Designing an antibody against ribosomal protein uL22

The target is large ribosomal subunit protein uL22: MEAQAVLKQIGVPTTKVRQLIDLIRGKPVDEALTILRFSPRPVAKLVEKTLRSAISNGINQDEENPVDADDLYVIRVFADEGRDLKRIRPRARGSADRIRKRHCNLTVVVSDEVN

The starting antibody Fv, numbered sequentially along each chain: VH: EVQLVQSGAEVKKPGESLKISCKGSGYNFADSVIGWVRQMPGKGLEWMGDILPYTSLIYYSEKFKVQVTISADKSISTAYLQWSSLKASDTAMYYCARISVLSRIPAAYWGQGTLVTVSS VL: DIVMTQTPLSLSVTPGQPASISCRSSQSLYSEALGDSLHWYLQKPGQSPQLLIYEVSNRFEGVPDRFSGSGSGTDFTLKISRVEAEDVGVYYCMQTLQYPYTFGQGTKVEIK

Folding the sequences together gives this model.
Amino acid sequence: MEAQAVLKQIGVPTTKVRQLIDLIRGKPVDEALTILRFSPRPVAKLVEKTLRSAISNGINQDEENPVDADDLYVIRVFADEGRDLKRIRPRARGSADRIRKRHCNLTVVVSDEVN
Amino acid sequence: EVQLVQSGAEVKKPGESLKISCKGSGYNFADSVIGWVRQMPGKGLEWMGDILPYTSLIYYSEKFKVQVTISADKSISTAYLQWSSLKASDTAMYYCARISVLSRIPAAYWGQGTLVTVSS
Amino acid sequence: DIVMTQTPLSLSVTPGQPASISCRSSQSLYSEALGDSLHWYLQKPGQSPQLLIYEVSNRFEGVPDRFSGSGSGTDFTLKISRVEAEDVGVYYCMQTLQYPYTFGQGTKVEIK
């Protein structure tokens, strides 16, 4: 079985998120959670939240055949660039080079089967 | 029921080695983090580090990183804290505690403590 | 390291009266993903620490409802509505926002 969670509009550049999620790709969920706990990066808390949501979704997916969280792996994890929409203040005319805060979307997929 | 049982009190001299143990039962030992906490006589609690026994992933607090080694043997559900050369300042009570990786509840289950006394 | 400061360090309470313990952190314990990562422990005389309150205000199983926690950011409070003899010991706040996890210096609660 597979289950996923998505966290949208993370206020962190995609490259910073990718550096962290590369460490958990393919790992058992308990190892992945521990790697995230050890990370000093603030974004690690958001990745942890998303992973925990994916685990919960997997556990609750089939009441008749519940999956043990101990059998789950992070089979896929990726970050995509999100759409950054920023309102311009009426009294300020921003230049074309005004910097917008980057956002990304994080997807975590867990499974009891390693493809 | 979750239980953590620690090895007994130790009386040592400076320079001696020591390895104390924490044996877990009533849960899946390999999938839980075991942390170590120091309490110096009459003082508060200090987090020393922790280990996930399944993967042997270890965190050390910088204060303790050179002073101790944390390890585990999942085949007998036991975590260890060891010193290669004890100092008198290592005299303290040492607790192990279990953190469930899957829950966000912090260390809820503790061993009974191991008193280590280091004196000349 | 995040420094946790408790006040008072010692508290002598008449049985049945309320008690209040303050914990202040050197930086905010809040994260958008997890909320405030602040917990309370009691160490009774001669015993291991026991968890009372996790994530500011959640009572751990088996903890009486006379214990309550509140606060946010850098300022947190543990309250005991009516202190009983079994409540004596040292109370610690603890943060788990980031490694190393750190405890307050402790508040000793005694019965008058």

None of these binders was made or tested, so all structures and binding effects are computed predictions.

1. What does H:L52→T do in CDR-H2? It scores far below the starting design. H:L52 rests against E31 and T34 (H: and L: mark the antibody's heavy and light chains, and target residues have no prefix). With threonine, the antibody has no reliable predicted position on the target. The shorter, more polar side chain probably cannot cover this stretch of helix as leucine does.

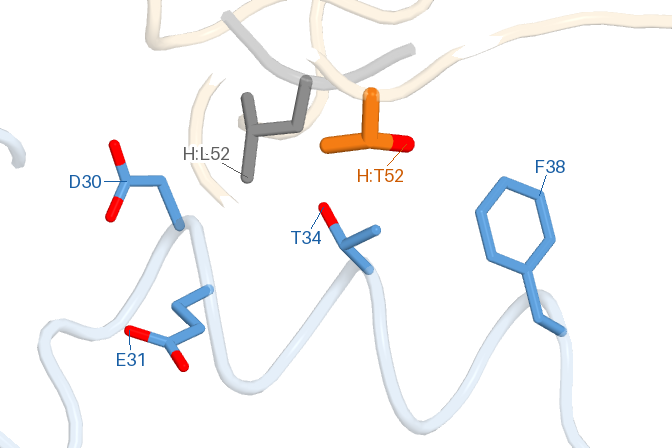
H:L52→T beside target D30, E31, T34 and F38, with the old side chain gray, the new one orange and the target residues blue. These views use one predicted model apiece and draw its polar contacts as dashes; a bond that most other predictions lack is treated as absent in the text.

2. How does H:V101→L fare in CDR-H3? The variant is expected to be a much weaker binder than the start. Valine sits against D30 and L33 while its backbone hydrogen-bonds to R52, whereas leucine leaves the binding geometry uncertain. Both are hydrophobic, so shape is the likely issue: a longer side chain may push the backbone away from R52.

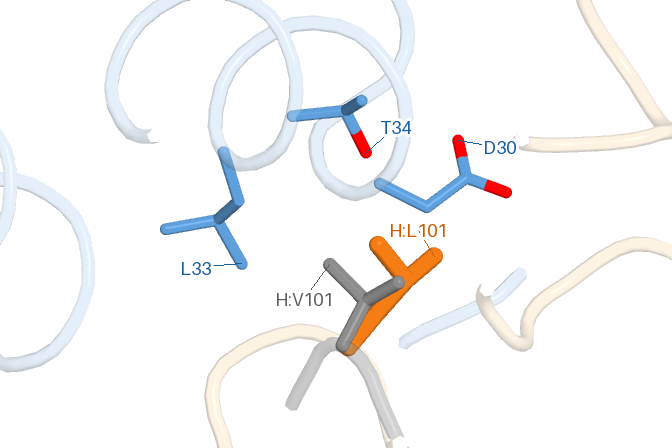
H:V101→L, overlaid on the earlier design's pose, with target D30, L33 and T34.

3. What follows from H:D31→Y in CDR-H1? It underperforms the start by a wide margin in silico. The aspartate touches D70 and lies close to the negative charges of both D30 and D70. Tyrosine removes that repulsion, yet no trustworthy complex emerges. Its ring may be too bulky here, costing more than neutralizing the charge could return.

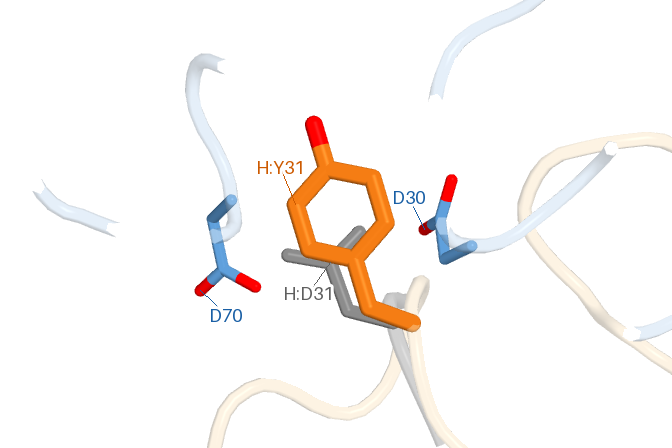
H:D31→Y, laid onto the earlier design's pose, with target D30 and D70.

4. What happens with H:R104→K in CDR-H3? This substitution scores far below the start. Arginine lies against the target's R52, and the lysine variant cannot be placed with confidence. Since the charge is unchanged, the difference may come from arginine's flat guanidinium group, which can stack on another arginine in a way that lysine's amine cannot.

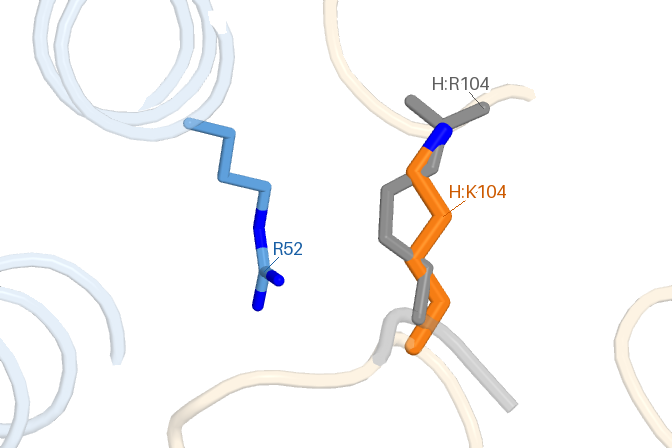
H:R104→K next to target R52.

5. How does L:Y101→E, in CDR-L3, compare with the start? A much weaker binder is predicted. The tyrosine hydrogen-bonds to R37, and although glutamate could in principle pair with that arginine, the variant has no dependable binding mode. Glutamate may fall short of where the tyrosine hydroxyl reaches, leaving a charge without a partner.

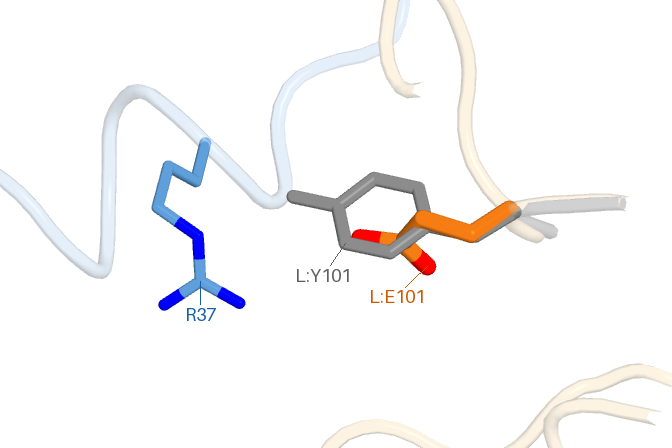
L:Y101→E, superimposed on the earlier design's pose, with target R37.

6. What is the effect of H:L57→H in CDR-H2? In silico it heavily underperforms the start, which remains the best design so far. Leucine leans on E31 and I35, while the histidine variant's placement is too uncertain to read contacts from. A rigid, polar ring is plausibly a poor substitute for an aliphatic side chain beside I35.

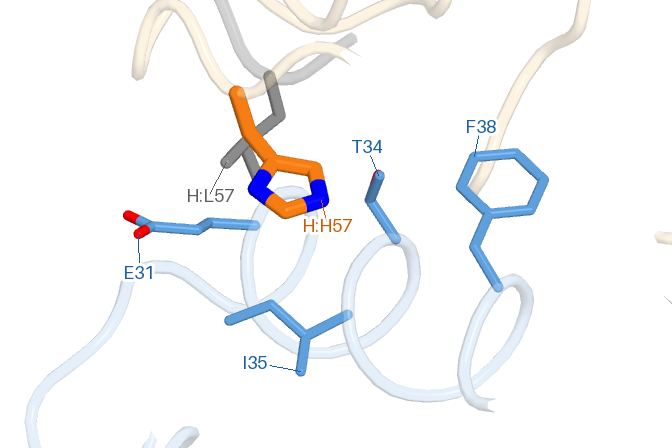
H:L57→H among target E31, T34, I35 and F38.

7. Where does H:Y54→R, also in CDR-H2, land? It scores above the start and becomes the best design so far. Tyrosine only grazes P28, but arginine settles against it and forms a salt bridge with D30. Nearby, H:L57 trades E31 for F38, and H:D50 loses its salt bridge to R37. Giving the acidic D30 a positive partner appears to outweigh that loss.

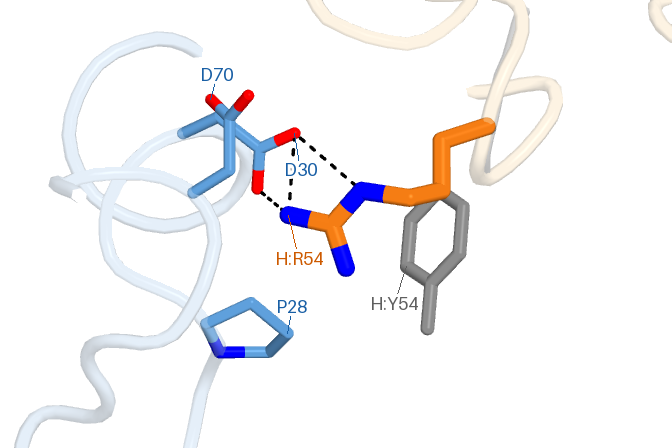
H:Y54→R with target P28, D30 and D70.

8. With H:R54 in place, what does L:Y99→D do in CDR-L3? It is expected to bind more weakly than the best design so far. The tyrosine lies across R37 and F38, and with aspartate the predicted complex becomes unreliable. A small acid might attract R37, but it presumably cannot replace the broad surface that a ring offers these residues.

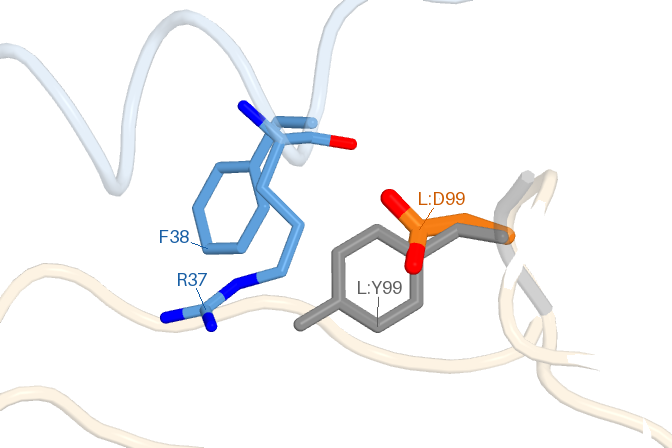
L:Y99→D, overlaid on the earlier design's pose, with target R37 and F38.

9. What comes of L:L34→F in CDR-L1? This step far outperforms the best design so far in silico and is carried forward. Leucine meets only K45, whereas phenylalanine extends along the helix over K45, E48, K49 and R52. H:R104 also gains a salt bridge to E48, and L:E32 comes against L46. Long charged side chains have nonpolar stems, and these probably make a good bed for the ring.

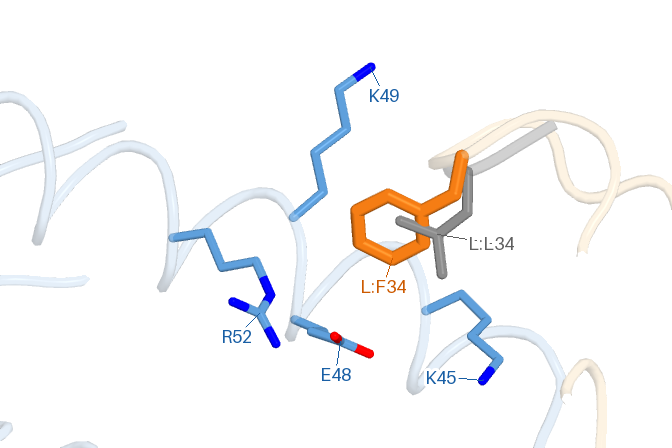
L:L34→F alongside target K45, E48, K49 and R52.

10. How does the design respond to H:D31→S in CDR-H1? It scores above the best design so far, and serine is kept. Where aspartate puts a negative charge near D30 and D70, serine touches D30 and hydrogen-bonds to it. H:L57 also picks up contact with I35. Together with the tyrosine in step 3, this suggests that removing the charge helps if the replacement is small enough to fit.

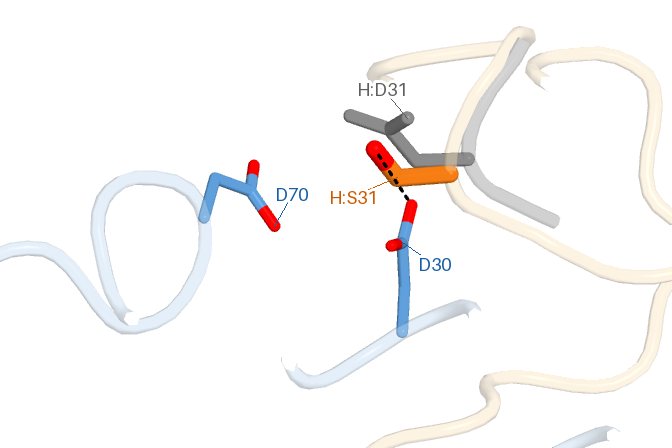
H:D31→S near target D30 and D70.

11. What does H:R104→W change in CDR-H3? The prediction is a weaker binder than the best design so far, so arginine stays. Tryptophan keeps the contact with R52 and removes the repulsion between neighboring positive charges, but it gives up the salt bridge to E48. Given the lysine result in step 4, this position seems to favor a flat group and a positive charge together.

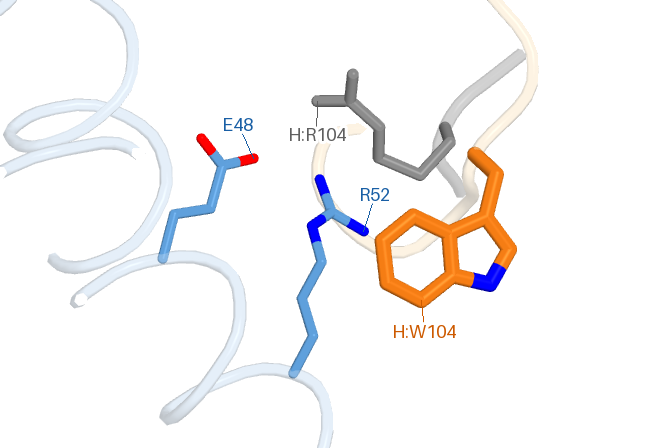
H:R104→W with target E48 and R52.

12. How does L:E32→Y play out in CDR-L1? It scores about level with the best design so far and is not adopted. In that design the glutamate only brushes L46 and K49. Tyrosine makes fuller contact with L46, but the added packing brings no clear benefit, perhaps because it lies at the rim of the interface.

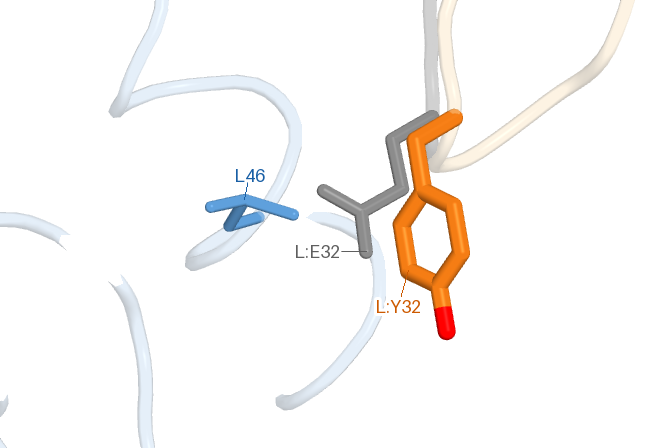
L:E32→Y beside target L46.

13. What about H:L57→F in CDR-H2? It underperforms the best design so far in silico, and leucine is retained. By now leucine nestles against T34, I35 and F38. Phenylalanine keeps I35 and reaches E31 but loses T34 and F38. As histidine also fares poorly here, the patch probably suits leucine's branched shape better than a ring, even a hydrophobic one.

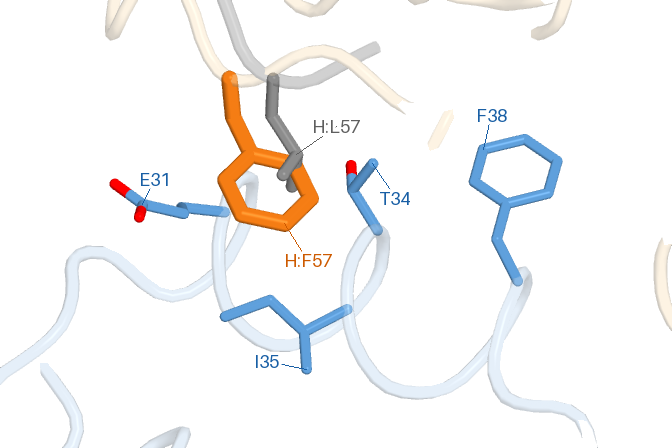
H:L57→F among target E31, T34, I35 and F38.

14. Where does L:E32→D in CDR-L1 leave the design? Predicted binding is essentially unchanged from the best design so far, which keeps its glutamate. Either acid merely skims L46 and K49, so there is apparently little to lose by shortening the side chain. This agrees with the position's indifference to tyrosine.

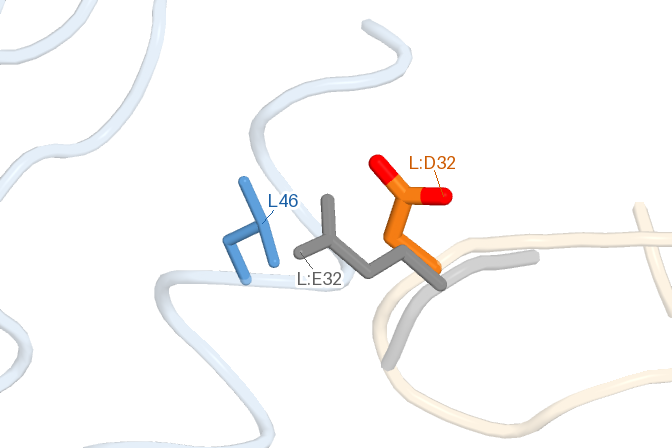
L:E32→D beside target L46.

15. What results from H:L102→I in CDR-H3? The variant roughly ties with the best design so far in silico, and leucine stays. Both isomers touch A69 and hydrogen-bond to R52 through the backbone. That bond uses no side-chain atoms, and the two residues are alike in size and hydrophobicity, which likely explains the tolerance.

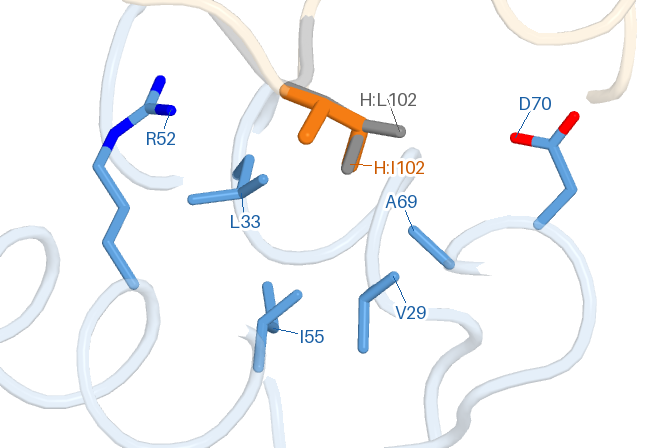
H:L102→I with target V29, L33, R52, I55, A69 and D70.

The best design overall carries H:Y54→R/L:L34→F/H:D31→S and is expected to be a much stronger binder than the start, with a confidently modelled interface.

Its sequence is: VH: EVQLVQSGAEVKKPGESLKISCKGSGYNFASSVIGWVRQMPGKGLEWMGDILPRTSLIYYSEKFKVQVTISADKSISTAYLQWSSLKASDTAMYYCARISVLSRIPAAYWGQGTLVTVSS VL: DIVMTQTPLSLSVTPGQPASISCRSSQSLYSEAFGDSLHWYLQKPGQSPQLLIYEVSNRFEGVPDRFSGSGSGTDFTLKISRVEAEDVGVYYCMQTLQYPYTFGQGTKVEIK

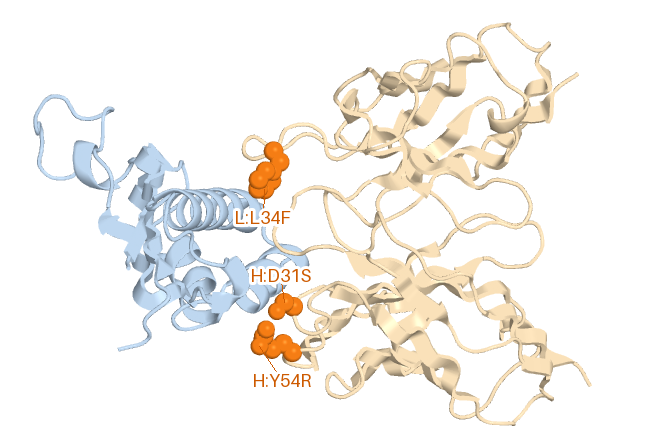
The whole final complex, with the target pale blue, the binder pale orange and the side chains from H:Y54→R/L:L34→F/H:D31→S as orange spheres.

So what does uL22 want from a binder? Around the acidic D30 and D70, the predictions favor positive or small polar partners: arginine at H:54 for a salt bridge and serine at H:31 for a hydrogen bond, both to D30. H:N28, which is never varied, hydrogen-bonds to D70.

Along the helix from D30 to F38, they favor closely fitted aliphatic side chains, namely leucine at H:52 and H:57 and valine at H:101, with tyrosine at L:99 covering R37 and F38. Tyrosine is also preferred to glutamate at L:101, although its starting hydrogen bond to R37 is absent from the final model.

On the helix from K45 to R52, the largest predicted gain comes from phenylalanine at L:34. Arginine at H:104 pairs with E48 and lies against R52, while backbone hydrogen bonds link H:V101 and H:L102 to R52, and L:L97 to K45. There is some freedom at L:32, which accepts tyrosine or aspartate, and at H:102, which accepts isoleucine.

The predictions argue against an acid or a bulky ring at H:31, rings at H:57, a short polar residue at H:52, and acids in place of the CDR-L3 tyrosines. Even conservative substitutions such as H:V101→L and H:R104→K are strongly disfavored, so matching this target's charge or hydrophobicity seems to help only when the shape fits too.